Side-chain replacements in a minibinder for a Methanothrix FeoB helical domain

A surface that mixes positive charges with exposed nonpolar groups poses a chemical problem: a binder has to cover the greasy parts while accommodating the charges beside them. The site examined here, on the FeoB cytosolic helical domain-containing protein from Methanothrix, was of this kind. Structures and outcomes were all computed rather than measured, so every effect on binding is a prediction.

Target sequence: MPFIPAAASCGVLRLKINKVEEVIKECTALNGKYPKRWLAIKMLEGDERVMEQTRADLSSSQLAKILCIIKAGEAAIK

Starting binder sequence: SSVEDLKKELASSKKLVKKGQIFEAFNRMEMALDILEDIVEETDDEDARKLYNEAMGVRAVIMALIDAQ

The predicted pose of the binder on its target:
Amino acid sequence: MPFIPAAASCGVLRLKINKVEEVIKECTALNGKYPKRWLAIKMLEGDERVMEQTRADLSSSQLAKILCIIKAGEAAIK
Amino acid sequence: SSVEDLKKELASSKKLVKKGQIFEAFNRMEMALDILEDIVEETDDEDARKLYNEAMGVRAVIMALIDAQ
Repeated sequence: MPFIPAAASCGVLRLKINKVEEVIKECTALNGKYPKRWLAIKMLEGDERVMEQTRADLSSSQLAKILCIIKAGEAAIK
Repeated sequence: SSVEDLKKELASSKKLVKKGQIFEAFNRMEMALDILEDIVEETDDEDARKLYNEAMGVRAVIMALIDAQ
């Protein structure tokens, strides 16, 4: 069951989706099979299959940016 | 109203799914959700919240259909 987030929680997730999508748009090797925003959402959901399938197509810098975006909310706890 | 317009967009996305136009359905759904999330965030409109919940369910289905491609 999807959690019905508070308004601030909705905005934070969409901001992260937008940021990951922007990194994906920079990666021409990922052009083609899937909508870039779908990829962004899947990566933020922690989908290991999607991450593994796209890992070789991302530069080290792009992967680091995506991982940083994914982990940003976790760091705010401590 | 903007909620009624968004109901039409949700219906259009479902129709696109039935036609096999899954990527277009996803794109239309994401545009509608962007607007709907703003409404839910800015107001206490219960119709908007109910539509948001329905739209998120449909998005999950579309995302799974894309995954199956």

The 69-residue binder met the target through its second and third helices. Opposite them lay helical target residues, including C10, R14, R37, W38, I41 and K42, and a loop bearing K33, Y34 and P35. Each design was made from the running best and compared with it, and all replacements were in the binder.

With D67P, binding to the target was predicted to rise. D67, at the end of the third helix, had rested against target W38 and formed salt bridges with K42 and R49, but it also lay near the like-charged target D47. Proline kept the W38 contact and gave up the charge interactions. Relief of repulsion may have outweighed the lost bridges, and a helix-breaking residue probably cost little so near the chain end. D67P was carried forward.

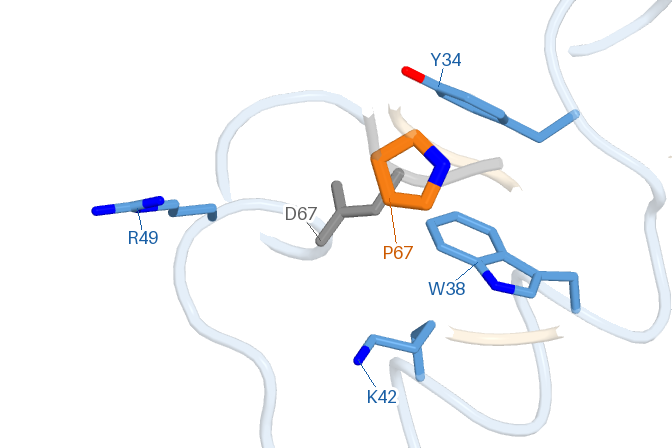
D67P with target Y34, W38, K42 and R49; in close-ups the old side chain is gray, the new one orange and target residues blue. Each close-up shows one of several predicted models, with close polar atoms joined by dashes; the description keeps to bonds found in a majority of the models.

Carrying E30R+Y52T, the binder was expected to attach far less firmly. E30, on the second helix, had formed a salt bridge with target R37, and Y52, on the third, had lain against target C10. The model could not place the variant reliably. Arginine would bring positive charge toward R37 and threonine has much less reach than tyrosine, but the two effects were not separated. The pair was discarded.

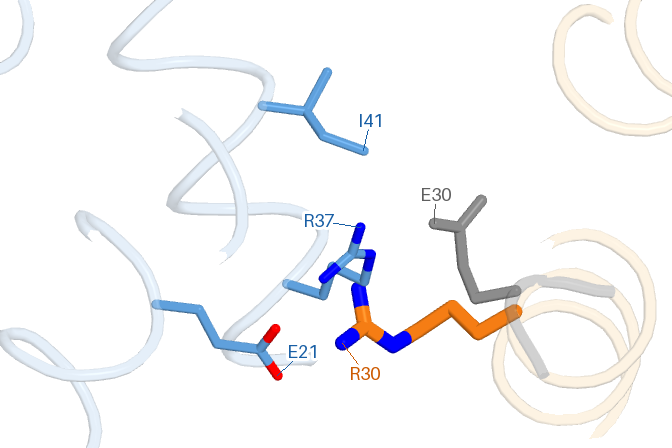
E30R, laid onto the earlier pose, with target E21, R37 and I41.

For M31R+E41L, both on the second helix, the model expected binding to rise. Position 31 had no consistent target contact as either residue. E41 had touched target A7 and hydrogen-bonded to the backbone of G11, whereas leucine lay against C10 and G11, and binder Y52 gained a contact with A7. A nonpolar side chain plausibly suited these small, uncharged residues, although neither replacement was tested alone. Both entered the running best.

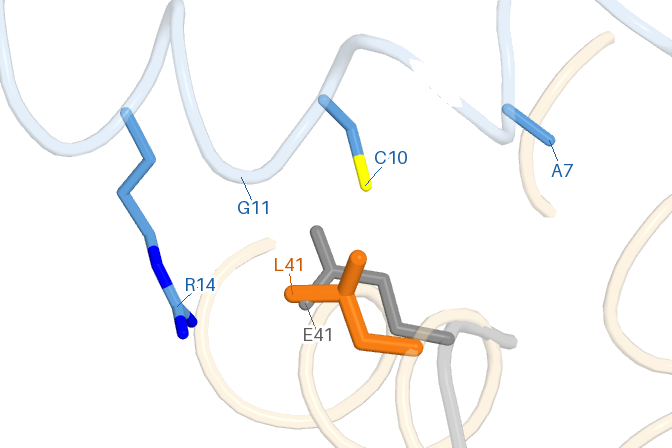
E41L with target A7, C10, G11 and R14.

F26E+E30Y was assessed as a probable large loss of binding. F26, on the second helix, had nestled among target P35, R37, W38 and I41, while E30 paired with R37. No dependable bound arrangement emerged. The pair put a carboxylate into a largely nonpolar patch and removed a charge partner for R37, and either could have been responsible. It was not retained.

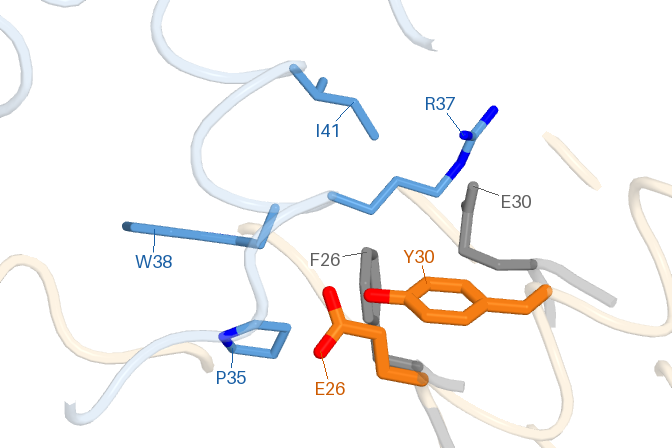
F26E+E30Y, laid onto the earlier pose, with target P35, R37, W38 and I41.

For E37L, the prediction was better binding. E37, on the second helix, had contacted target C10 and R14 and formed a salt bridge with the latter. Leucine still touched both, without the bridge. Nearby, binder L41 shifted from C10 to A7, and binder V40 and Y52 lost contact with A7. Leucine may have covered the cysteine and the hydrocarbon stem of the arginine more favorably, while binder D34 and D38 supplied negative charge to R14. E37L was carried forward.

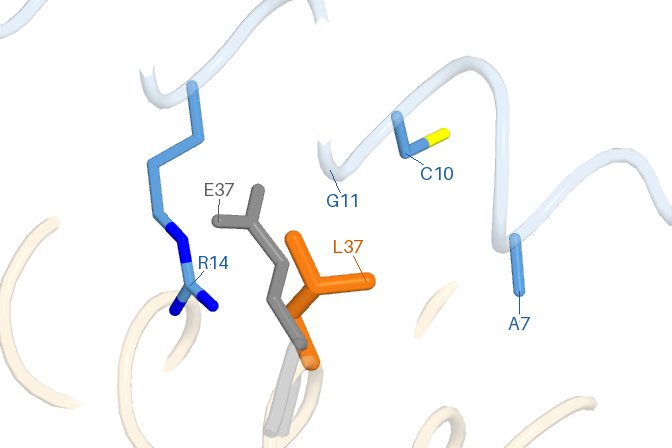
E37L with target A7, C10, G11 and R14.

D34E, compared with the running best, was predicted to reduce affinity sharply. D34, on the second helix, had engaged target R14 through both a salt bridge and a backbone hydrogen bond. With glutamate, the binder's position became uncertain. Because the charge was unchanged, the result suggested that one extra methylene group spoiled the geometry. Aspartate was kept.

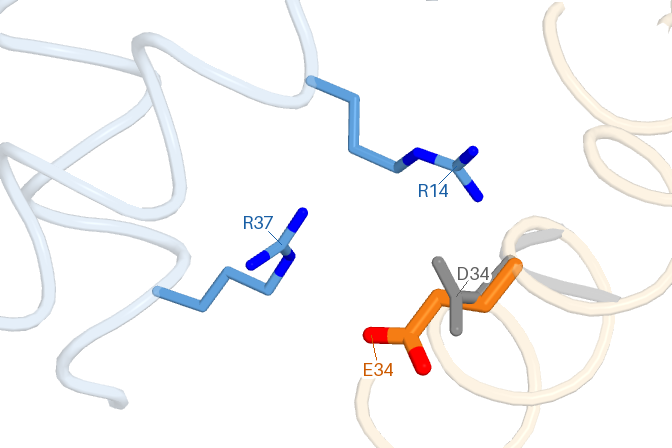
D34E, laid onto the earlier pose, with target R14 and R37.

Given P67V, predicted binding dropped steeply. Proline had leaned on target W38, and the valine variant yielded no trustworthy complex. The contacts did not explain this, since valine is also nonpolar and even aspartate had touched W38 in the starting design. P67 remained.

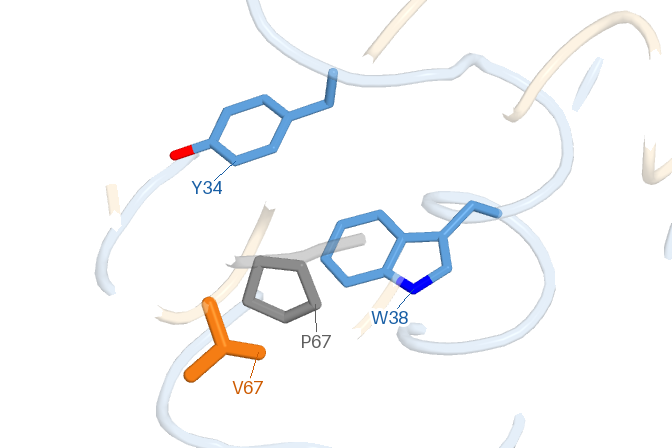
P67V with target Y34 and W38.

With M63L, the binder was modeled as attaching much less firmly. M63, on the third helix, had fitted against target W38, I41 and K42, with a backbone hydrogen bond to W38. The leucine variant could not be positioned with confidence. Both residues are hydrophobic, so shape was the likely cause: methionine is slender and flexible and can reach where a branched side chain cannot. Methionine was retained.

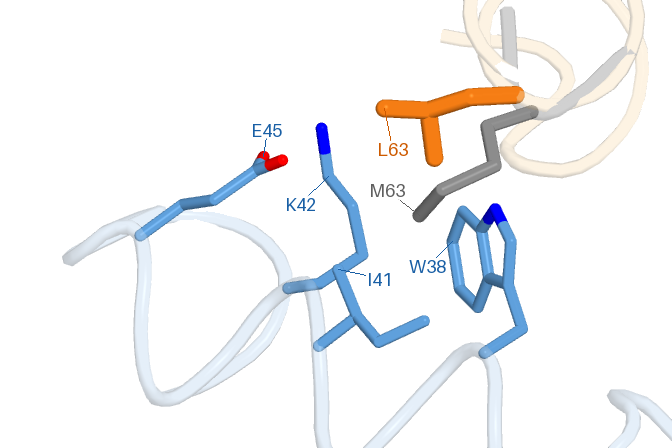
M63L, laid onto the earlier pose, with target W38, I41, K42 and E45.

For D38H, the model expected binding to fall a long way. D38, on the second helix, had formed a salt bridge with target R14, and the histidine variant had no well-defined place on the target. A bulkier, mostly neutral ring presumably could not reproduce the pairing of a short carboxylate with arginine. The replacement was dropped.

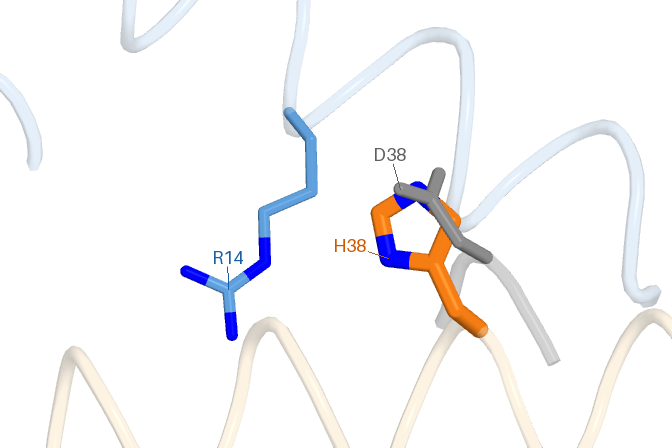
D38H with target R14.

F26Y+M63V was judged likely to be a far worse binder. Both original residues had pressed against target W38 and I41, with F26 also reaching P35 and R37, and M63 reaching K42. The modeled complex was unreliable. Tyrosine added a hydroxyl that may have been hard to bury, and valine was shorter and branched. The latter fitted the shape preference suggested by M63L, but the loss could not be assigned to either replacement. Neither was kept.

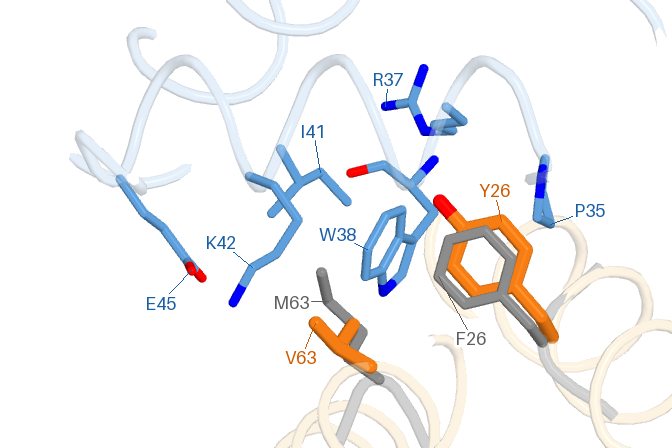
F26Y+M63V, laid onto the earlier pose, with target P35, R37, W38, I41, K42 and E45.

For F23Y, the computed verdict was much worse binding. F23, early in the second helix, had lain on K33 and P35 of the target loop, and no credible binding mode was found with tyrosine. The added hydroxyl may have lacked room or a hydrogen-bonding partner, although the contacts did not show which. Phenylalanine stayed.

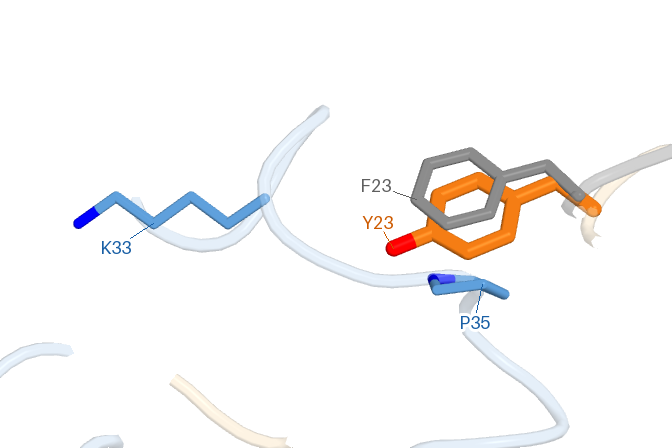
F23Y with target K33 and P35.

Relative to the running best, L37P+L41V was predicted to reduce affinity greatly. L37 had covered target C10 and R14, and L41 had touched target A7. The variant's placement was unresolved. Proline within a helix removes a backbone hydrogen bond and tends to cause a kink, while valine has less reach than leucine, so either could have disturbed this end of the interface. Both leucines were retained.

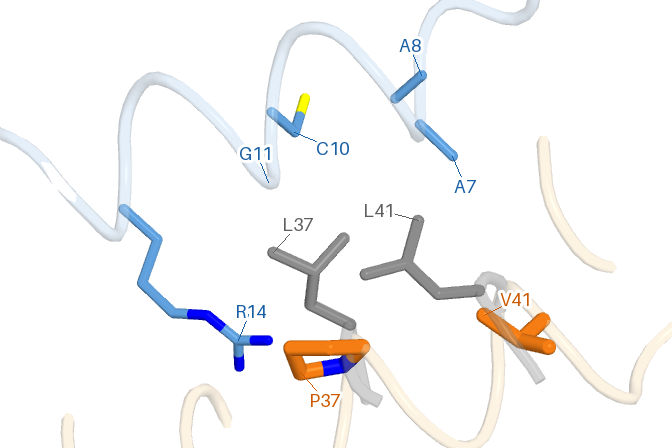
L37P+L41V, laid onto the earlier pose, with target A7, A8, C10, G11 and R14.

With F26E alone, computed binding dropped sharply. The phenyl ring that had sat among target P35, R37, W38 and I41 was gone, and no reliable complex remained. Glutamate was therefore sufficient for a large loss without E30Y. Any attraction to R37 apparently failed to compensate for the missing nonpolar surface, and the design was set aside.

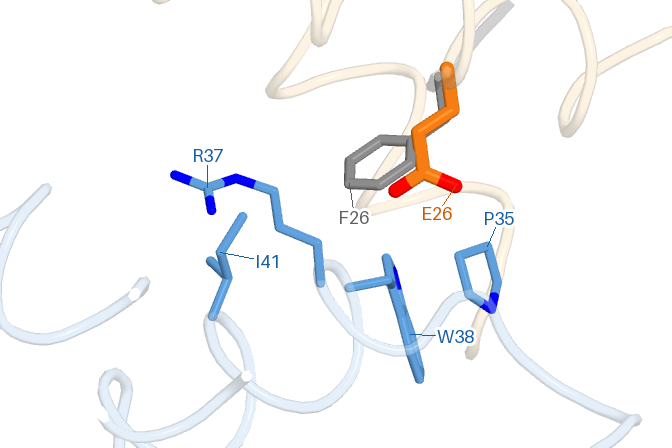
F26E, laid onto the earlier pose, with target P35, R37, W38 and I41.

Carrying L37Q+D38Q, the binder was expected to hold the target far less firmly. L37 had provided nonpolar contact with target C10 and R14, and D38 had provided a countercharge for R14. The model did not settle on a convincing arrangement. Glutamine, being polar but neutral, probably served neither role well, though the individual costs were unknown. The running best was unchanged.

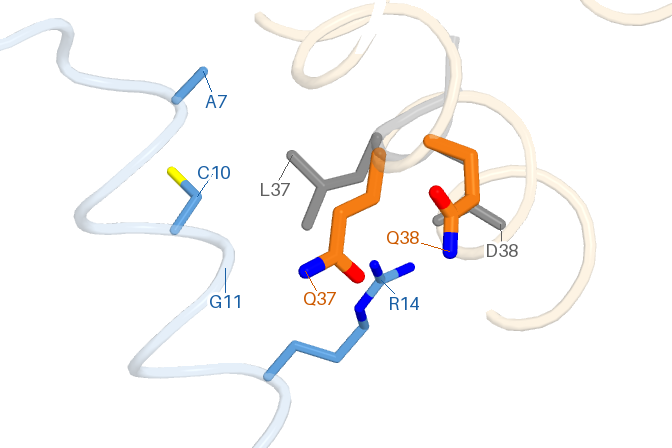
L37Q+D38Q, laid onto the earlier pose, with target A7, C10, G11 and R14.

For F26Q, the model anticipated a large fall in binding. Like glutamate, glutamine left the binder without a secure placement. Since it carries no charge, the common cause was more likely the loss of the aromatic ring from the patch around target P35, W38 and I41. F26 was kept.

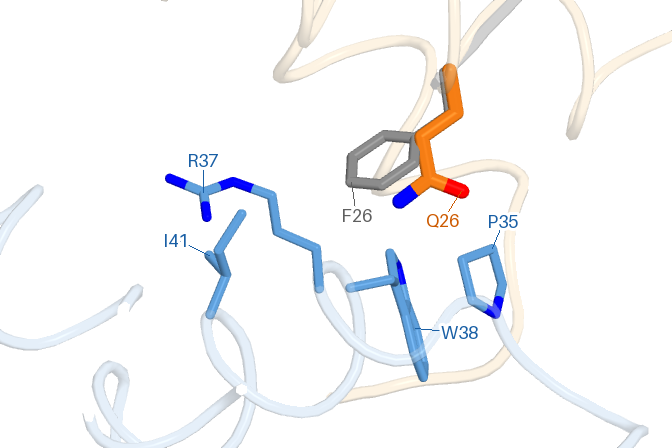
F26Q, laid onto the earlier pose, with target P35, R37, W38 and I41.

D38E was rated a probable large setback for binding. Whereas aspartate had paired with target R14, glutamate made no lasting target contact. Binder D34 also lost its backbone hydrogen bond to R14 and gained a salt bridge with target R37. Together with D38H, this suggested that the position needed both the charge and the short length of aspartate. The replacement was not adopted.

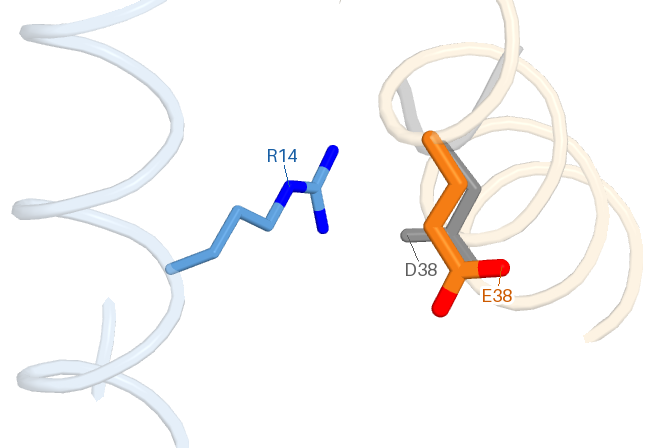
D38E with target R14.

For L37D, the prediction was far worse binding. Aspartate formed a salt bridge with target R14 but gave up leucine's close fit against C10 and R14. Binder D38 lost its own bridge to R14, D34 lost its backbone hydrogen bond to that residue, and Y52 left C10. The new carboxylate appeared to compete with its neighbors for the arginine while leaving nonpolar surface uncovered. L37 remained.

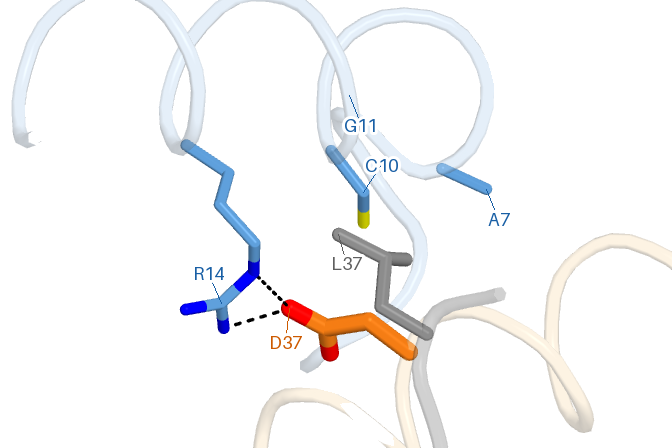
L37D with target A7, C10, G11 and R14.

The best design overall carried M31R+E37L+E41L+D67P. It was predicted to bind far better than the starting design, and its interface was modeled with confidence.

Final binder sequence: SSVEDLKKELASSKKLVKKGQIFEAFNRMERALDILLDIVLETDDEDARKLYNEAMGVRAVIMALIPAQ

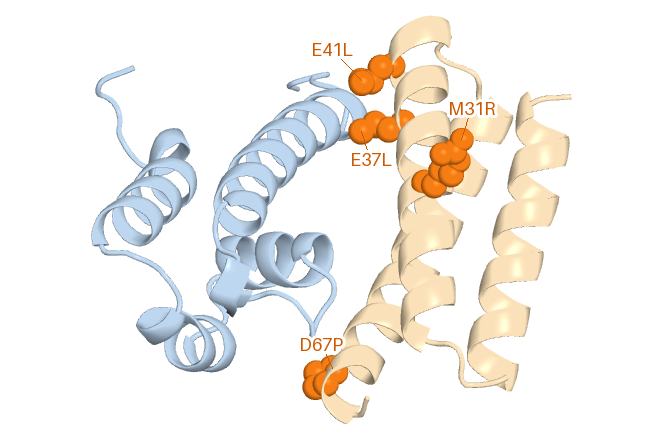
The final complex, with the target pale blue, the binder pale orange and side chains that differ from the start shown as orange spheres.

The predictions favored closely fitted nonpolar side chains in two regions. In one, binder F23 lay on the target loop, F26 and the unbranched M63 covered target W38 and I41, and P67 and the unvaried I66 also touched W38. In the other, leucine at binder position 37 covered target C10 and R14, with Y52 on C10 and L41 on A7, although the last two were varied only in pairs. Between these regions, the models favored short aspartates at binder positions 34 and 38 for target R14, and retained E30, likewise never varied alone, opposite target R37.

The changes to avoid, by these predictions, were polar replacements for F26, a hydroxyl on F23, branching at position 63, valine at 67, longer side chains at 34 or 38, and an acid at 37. More salt bridges did not guarantee better predicted binding, and similar chemistry did not make up for a different length or shape.